The target was a pyridoxamine 5'-phosphate oxidase family protein from Weissella, or possibly one domain of it.

Target sequence: MANFNEYVAAAGQLLVMATAVDNQPSTRIMGFAQSTEAPNKWYLVTDPASAKVAELDANSKVAFNTMMGEGGRRISSNKGTLVRSEKTWADVKHYFEENKGFMAGHPTPEQEIILELTFPSALLASFVEAPEVINF

Starting binder sequence: SFFFFNFDFDSDGGTKKSDRKQASYLIMYLEQLAKQGYGVTIDDIKEAVKSMDIDPEVQKEFLEFVDSLQ

Modelled complex:
């Protein structure tokens, strides 16, 4: 588990999120934060009017790949579940507010919705060590 | 840099709110590459923001933001 958190830190709070509806996949880059509640529970912030929210209401199954960090370190899973969270911005802002870039893009984050990503397993991959599957 | 040609940012298309999110995520992405030693400079980030097809007011705002990162 310590190795997993090193890979999370390497990701710079960025991932590519893949969603699908009617067998049509879509991707976009999103900001994320690992929760203190569980290593495999991550929060994301998005506009409630975005097309991806309607896609998630129809199909919560997602895949993701974090941005590569030092040594090519990245986390991926194709077993993710992404749903609307009961949390509000006030509940999660401490995970994001020190990220100046994120905050510049979200001047009114209280008007956004919080998404909750969970995944039962993930692949840790890099250019410098053997890949590892982590189960939670 | 080839990843910029083949990906999109979480946005709602065409609005100032969406343009802000696109600029923000582009800058975060480029800063992450710079921290990993890929030779991305502040000038590279400014040129990337200048090349975006977004609202001019948002573009100006984020060029000023990039200047503040120095």
């Amino acid at each position: 588990m310590a190795n997993f958190n090193e890979y999370v830190a390497a990701a710079g709070q960025l991932l590519v999120m893949a969603t699908a509806v009617d067998n049509q996949p879509s991707t976009r880059i999103m900001g994320f934060a690992q929760s203190t509640e569980a290593p495999n529970k991550w929060y994301l912030v998005t506009d409630p009017a975005s097309a991806k929210v309607a896609e998630l209401d129809a199909n919560s199954k997602v895949a993701f790949n974090t941005m590569m960090g030092e040594g090519g370190r990245r986390i991926s899973s194709n077993k993710g579940t992404l749903v609307r969270s009961e949390k509000t911005w006030a509940d999660v802002k401490h995970y994001f507010e020190e990220n100046k870039g994120f905050m510049a893009g979200h001047p009114t984050p209280e008007q956004e919705i919080i998404l909750e990503l969970t995944f039962p397993s993930a692949l840790l991959a890099s250019f410098v060590e053997a890949p590892e599957v982590i189960n939670f | 840099s080839f990843f910029f040609f083949n990906f999109d940012f979480d946005s709602d298309g065409g609005t100032k709110k969406s343009d802000r999110k696109q600029a923000s995520y582009l800058i975060m992405y480029l800063e992450q590459l710079a921290k990993q030693g890929y030779g991305v400079t502040i000038d590279d980030i400014k040129e990337a923001v200048k090349s975006m097809d977004i609202d001019p007011e948002v573009q100006k705002e984020f060029l000023e933001f990039v200047d503040s990162l120095q």

All structures and the effects of all edits were inferred from computer predictions, and none was measured.

The Tyr25Arg/Phe65Gln variant was predicted to leave the binder less able to bind the target. Tyr25, in the binder's second helix, had rested against target Leu14, Met30, Gly31 and His106 and hydrogen-bonded to the Gly31 backbone. Phe65, in the fourth helix, had covered target Lys100, Gly101 and Ala104. Neither replacement held a lasting contact, and the binder took a different pose. Polar side chains probably suited these largely nonpolar surfaces poorly, though the two effects could not be separated.

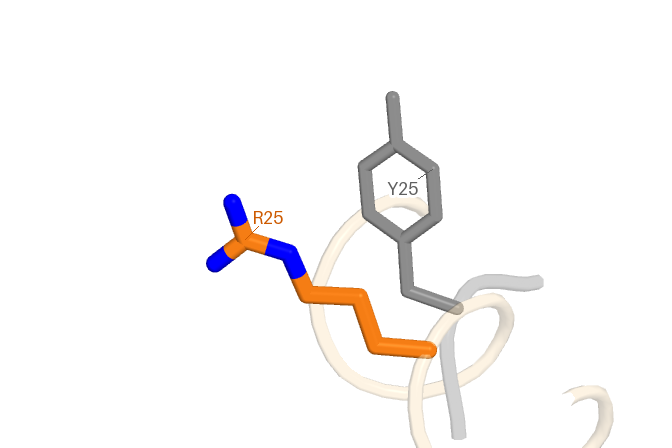
Tyr25Arg, with the old binder overlaid on the new pose and no target residue near enough to draw; close-ups show old side chains in gray, new ones in orange and target residues in blue. Each close-up shows one of several predicted models, with close polar atoms joined by dashes; the description keeps to bonds found in a majority of the models.

Tyr25Trp, compared with the starting design, produced equivalent predicted binding and was not kept. The indole touched target Leu14 and Ile29 but gave up the tyrosine's other contacts, including the hydrogen bond. Binder Arg20 and Gln32 gained contacts while Phe7 and Asp8 left target Ile29, so gains and losses may have balanced.

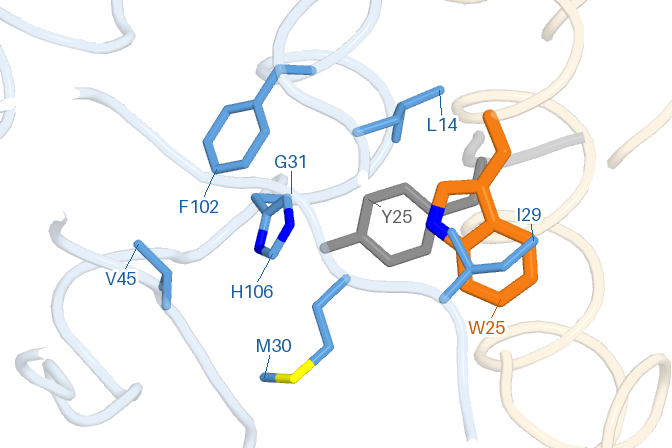
Tyr25Trp with target Leu14, Ile29, Met30, Gly31 and His106.

The prediction for Asp10Gln/Phe62Trp was a far worse binder, with no reliable placement on the target. Asp10, in the loop before the binder's second helix, had formed a salt bridge with target Lys52, hydrogen-bonded to Thr46 and paired its backbone with Ile29. Phe62, in the fourth helix, had rested on target Ala104. Either the lost charge or the larger ring could have been responsible.

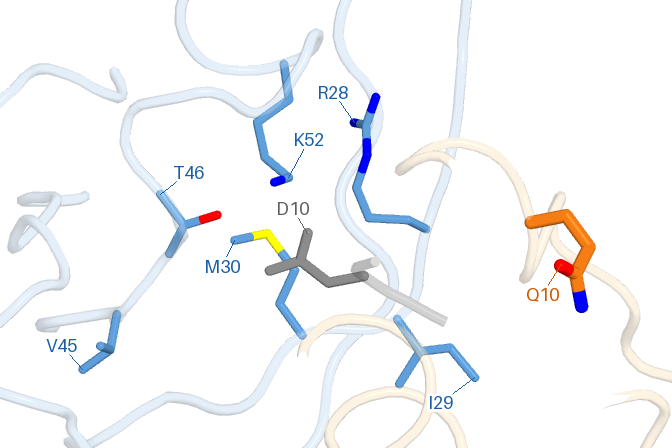
Asp10Gln, overlaid on the earlier pose, with target Arg28, Ile29, Thr46 and Lys52.

The Lys21His variant was expected to bind the target better, and it became the best design so far. In the binder's second helix, a salt bridge to target Glu112 gave way to a ring lying against target His106. Binder Tyr25 gained a hydrogen bond to that same histidine, although loop residues 8 to 10 lost some contacts. A compact ring may have fitted this spot better than a long, flexible charged chain.

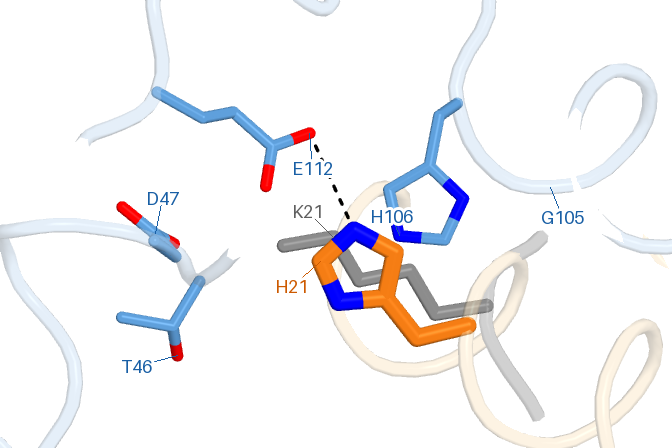
Lys21His with target Asp47, His106 and Glu112.

Ser24Tyr, set against the best design so far, gave much looser predicted binding. The serine, in the binder's second helix, had hydrogen-bonded to the backbone of target Gly101. Tyrosine reached target Gln13, Gly101, Phe102, Gly105 and His106, but the pose shifted, and binder Lys17 lost target Asp47 while Tyr25 lost its packing against Gly31. The ring was probably too large for this close approach between helices.

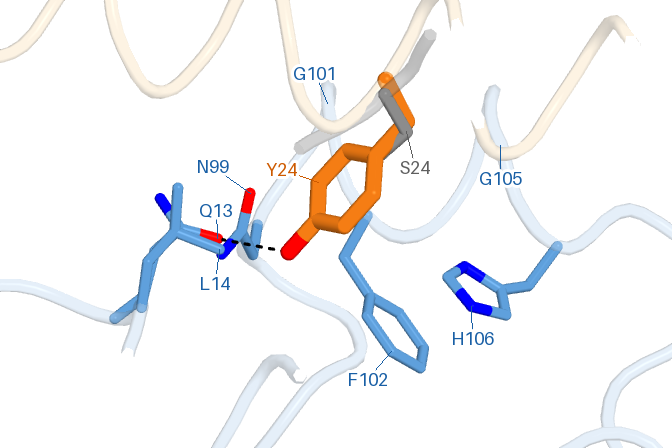
Ser24Tyr with target Gln13, Gly101, Phe102, Gly105 and His106.

For Asp10Gln alone, the prediction was a neutral change, and it was not kept. The salt bridge to target Lys52 disappeared and glutamine found no regular partner, while binder Phe9 regained target Ile29. This cast suspicion on Phe62Trp in the earlier pair, although Asp10 had held more contacts in that background.

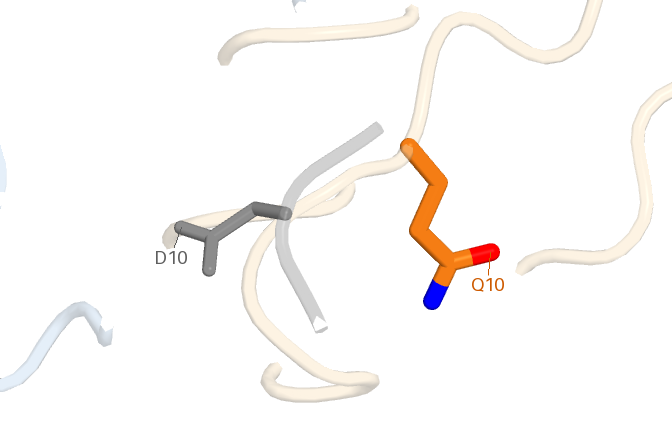
Asp10Gln, with the old binder overlaid on the new pose and no target residue near enough to draw.

The Tyr38Pro variant was predicted to be far less able to bind, and its position on the target was uncertain. Tyr38, in the loop after the binder's second helix, had no persistent target contact, so the interface did not explain the result. Proline restricts the backbone and may have disturbed the binder's own fold.

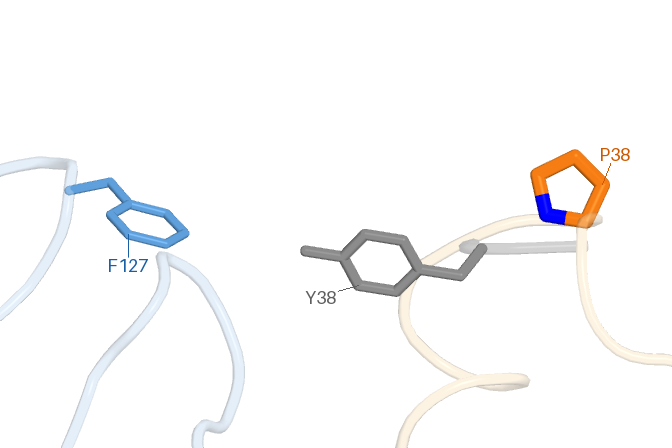
Tyr38Pro, overlaid on the earlier pose, with target Phe127.

Phe7Leu/Tyr25Phe produced looser predicted binding than the best design so far. Leu7, in the binder's first helix, only grazed target Thr27 and Arg28, where phenylalanine had rested on Ile29. Phe25 kept target Leu14, Ile29 and Met30 but lost both packing and hydrogen bonds with Gly31 and His106. The missing hydroxyl was a plausible cause, but it was not isolated, and tryptophan had been tolerated without those bonds.

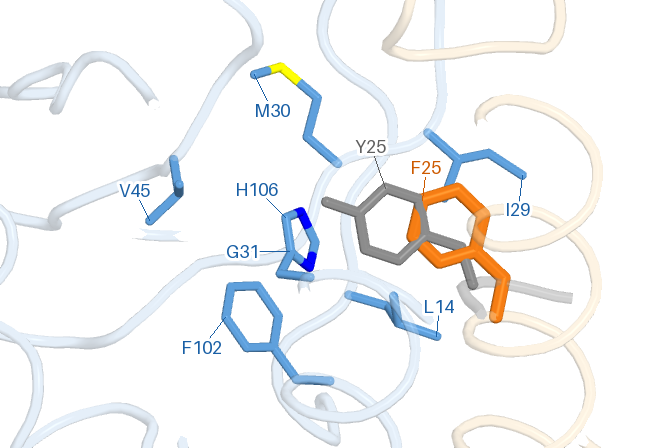
Tyr25Phe with target Leu14, Ile29, Met30, Gly31 and His106.

Tyr29Phe was rated as probably neutral for binding and was not carried forward. This residue of the binder's second helix went from resting on target Met67 to brushing Leu14. Neither the hydroxyl nor that particular contact appeared essential.

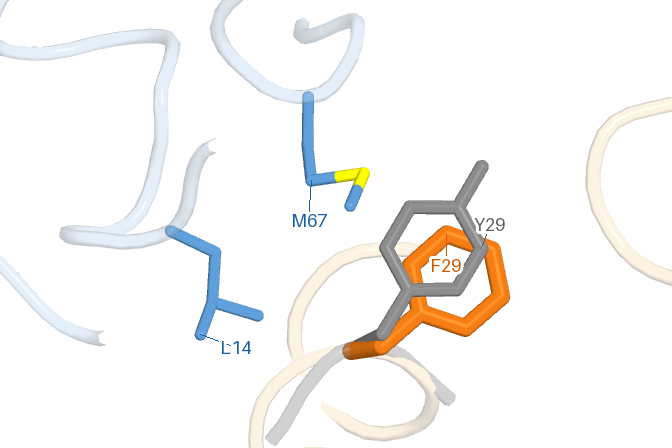
Tyr29Phe with target Leu14 and Met67.

The Gln32Met variant was expected to leave the binder about as able to bind, so glutamine stayed. Late in the binder's second helix, hydrogen bonds to the backbones of target Ala10 and Met68 were exchanged for packing against Ala11, Gly12 and Met67. The site apparently accepted either polar or nonpolar contact.

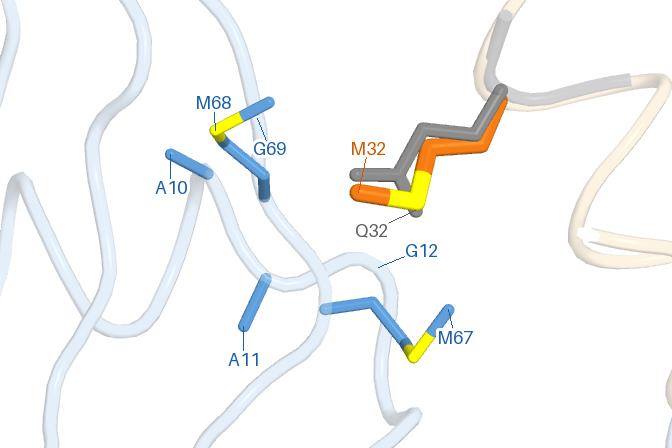
Gln32Met with target Ala10, Ala11, Gly12, Met67 and Met68.

Phe7Met/Phe62Leu gave much tighter predicted binding and became the best design so far. Binder Met7 let go of target Ile29, while Leu62 kept the contact with target Ala104. The binder's loop rearranged: Ser11 hydrogen-bonded to the backbone of target Thr27, and Asp12 met Arg28 and took over the Lys52 salt bridge from Asp10. Binder Lys17 lost its salt bridge and Ser24 its hydrogen bond. Freeing the loop or reducing bulk beside Ala104 could have helped, but neither edit was tested alone.

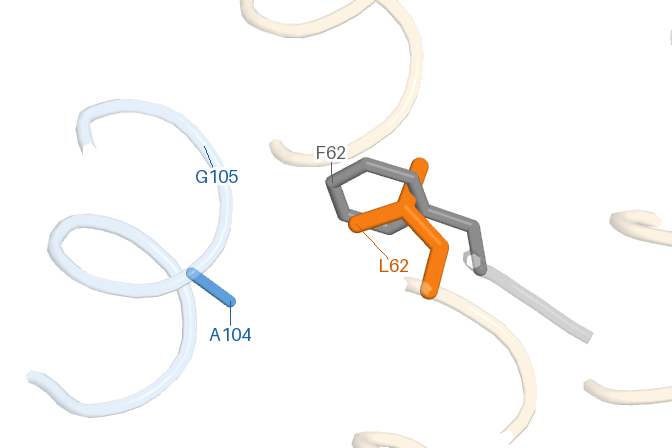
Phe62Leu with target Ala104 and Gly105.

The prediction for Asp10Phe/Phe65Lys was a much worse binder. Binder position 10 had no lasting target contact before or after. Lys65 kept target Ala104 but lost Lys100 and Gly101, and binder Tyr25 and Gln32 also lost contacts. Replacing a ring with a positive charge near target Lys100 was the more visible suspect, though an effect of Phe10 on the loop remained possible.

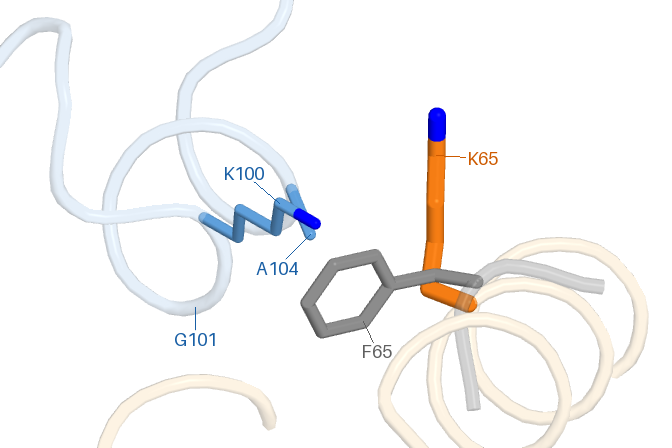
Phe65Lys with target Lys100, Gly101 and Ala104.

Asp10Gln, now in the newer background, was predicted to leave binding unchanged and was again set aside. Glutamine lightly touched target Thr27 and Arg28. Binder Phe9 gained target Ile29, while Asp12 lost its Lys52 salt bridge and moved near the similarly charged target Glu55. The loop seemed to have several comparable arrangements.

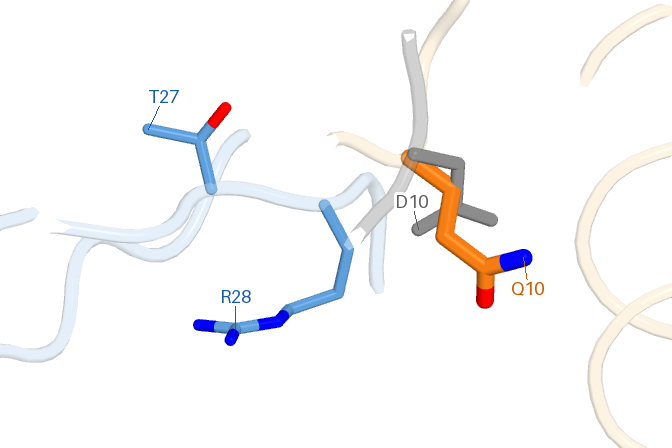
Asp10Gln with target Thr27 and Arg28.

Met28Phe/Gln36Trp, compared with the best design so far, produced far looser predicted binding. Both sat in the binder's second helix. Phe28 touched target Leu14, Gly101 and Phe102, as methionine had, and Trp36 added target Gly69 to the existing Glu70 contact. However, binder Tyr25 lost packing with target Gly31 and His106, and Gln32 lost its bond to Ala10. Either bulky ring may have unseated the helix.

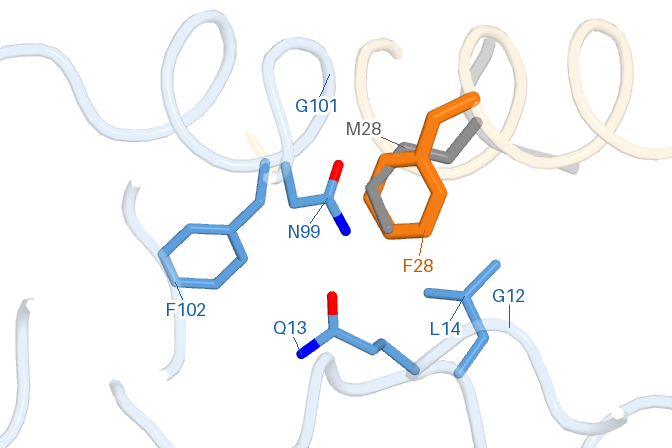
Met28Phe with target Leu14, Gly101 and Phe102.

Leu62Met was rated as probably a worse binder. Methionine still lay against target Ala104, but binder Arg20 and Gln22 lost hydrogen bonds to the backbones of target Ala104 and Ile29, and Asp12 lost its packing on Arg28. Branched leucine may have set the binder's helices more favorably than the flexible methionine did.

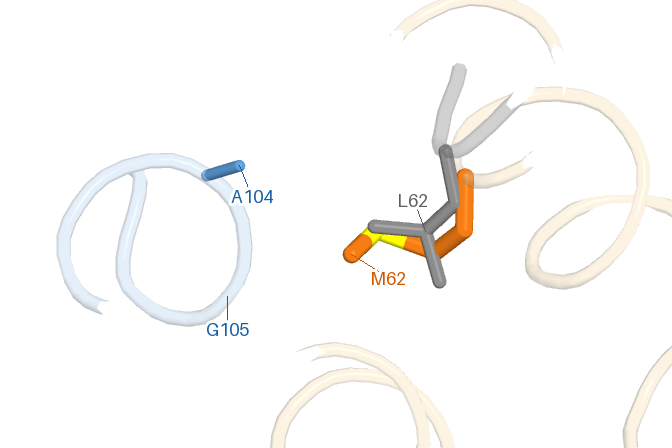
Leu62Met with target Ala104 and Gly105.

The Met28Leu variant was predicted to leave the binder far less able to bind. Leucine kept target Leu14 and Gly101 but no longer reached Phe102. As in the design containing Phe28, binder Tyr25 lost its packing on target His106 and Gln32 its bond to Ala10. This site seemed to need methionine's slim, unbranched shape as well as its hydrophobicity.

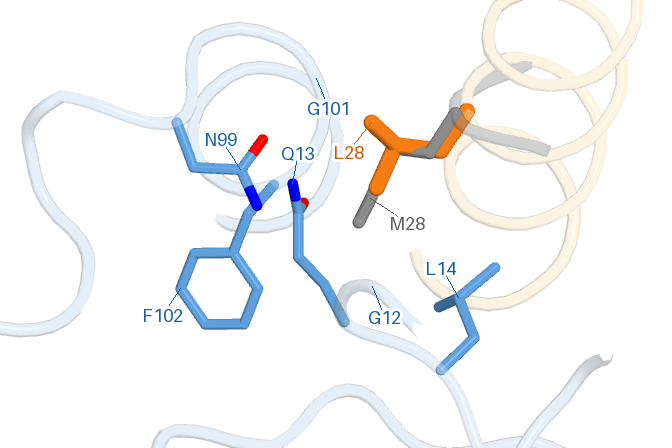
Met28Leu with target Leu14, Gly101 and Phe102.

Lys17Ala gave predicted binding equivalent to the best design so far and was not kept. At the start of the binder's second helix, alanine still touched target Asp47, and binder His21 came to rest on it too. The lysine's salt bridge had already gone in this background, which probably made its charge dispensable.

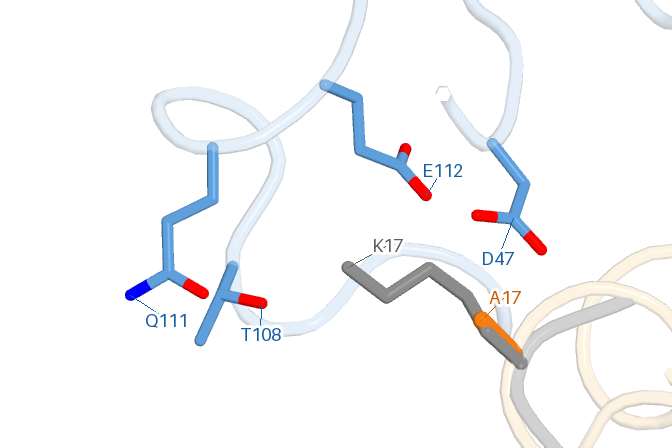
Lys17Ala with target Asp47, Gln111 and Glu112.

For Asp12Pro/Ser24Asn, the prediction was a far worse binder with no dependable pose. Binder Asp12 had formed salt bridges with target Arg28 and Lys52, and Ser24 had just skimmed target Gly101, Ala104 and Gly105. Proline removed the charge and constrained the loop, while asparagine added bulk where tyrosine had already fared badly. Either could have explained the loss.

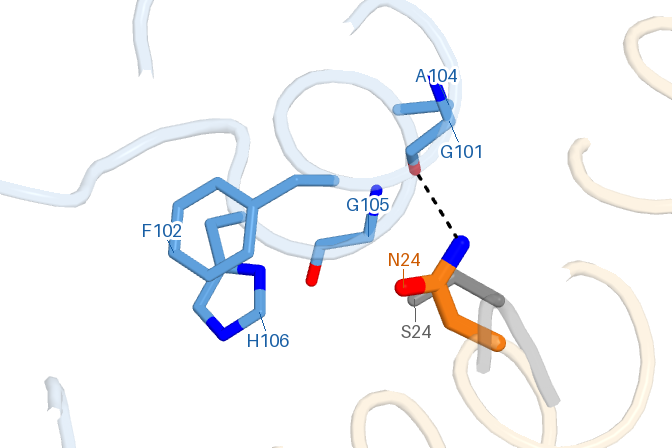
Ser24Asn with target Gly101, Ala104 and Gly105.

The Asp8Phe variant was expected to bind the target far better, and it was kept. The aspartate, in the binder's loop, had no regular partner, whereas phenylalanine settled against target Ile29. Binder Asp10 regained target Arg28 and the Lys52 salt bridge, while Asp12 gave up that bridge and moved against Ser26. Covering an exposed hydrophobic side chain on the target's strand probably helped anchor the loop.

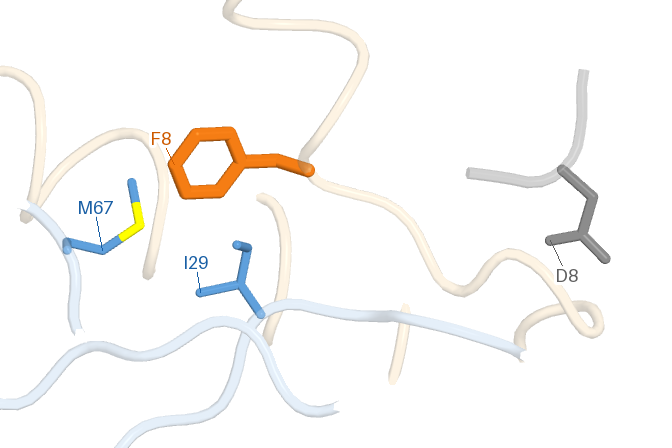
Asp8Phe, with the old binder overlaid on the new pose, beside target Ile29 and Met67.

The best design overall carried Phe7Met, Asp8Phe, Lys21His and Phe62Leu. It had a confidently modelled interface and was predicted to bind far better than the start.

Final binder sequence: SFFFFNMFFDSDGGTKKSDRHQASYLIMYLEQLAKQGYGVTIDDIKEAVKSMDIDPEVQKELLEFVDSLQ

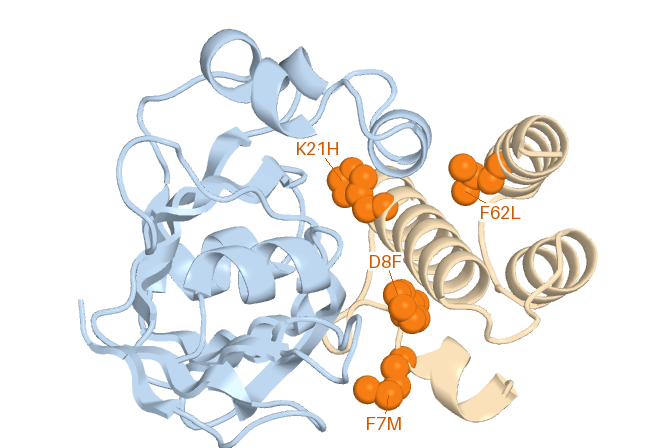
The final complex, with the target in pale blue, the binder in pale orange and side chains that differ from the start as orange spheres.

The predictions favored a binder whose second helix fitted closely over target Leu14, Ile29 to Gly31 and Gly101 to His106. Its core was His21 against target His106, a small serine at 24, an aromatic ring at 25 (tyrosine, with tryptophan tolerated in the starting background) and an unbranched methionine at 28 reaching target Phe102. Beside target Ala104, the fourth helix did best with leucine at 62 and phenylalanine at 65, although the evidence for 65 came only from paired edits.

In the binder's loop, the predictions favored phenylalanine at 8 covering target Ile29. The final model also placed Ser11 along target Thr27, and Asp10 and Asp12 against target Lys52 and Arg28, but these charge pairings shifted readily. Binder positions 10, 17, 29 and 32 each accepted a substitution with little predicted effect.

The clearest things to avoid were a large ring at 24, leucine at 28, methionine at 62 and proline at 38. Polar replacements at 25 and 65, bulkier rings at 28, 36 and 62, and proline at 12 were also suspect, though each appeared only alongside another edit. Overall, the predictions favored side chains that preserved the seating of the helices over those that simply touched more of the target.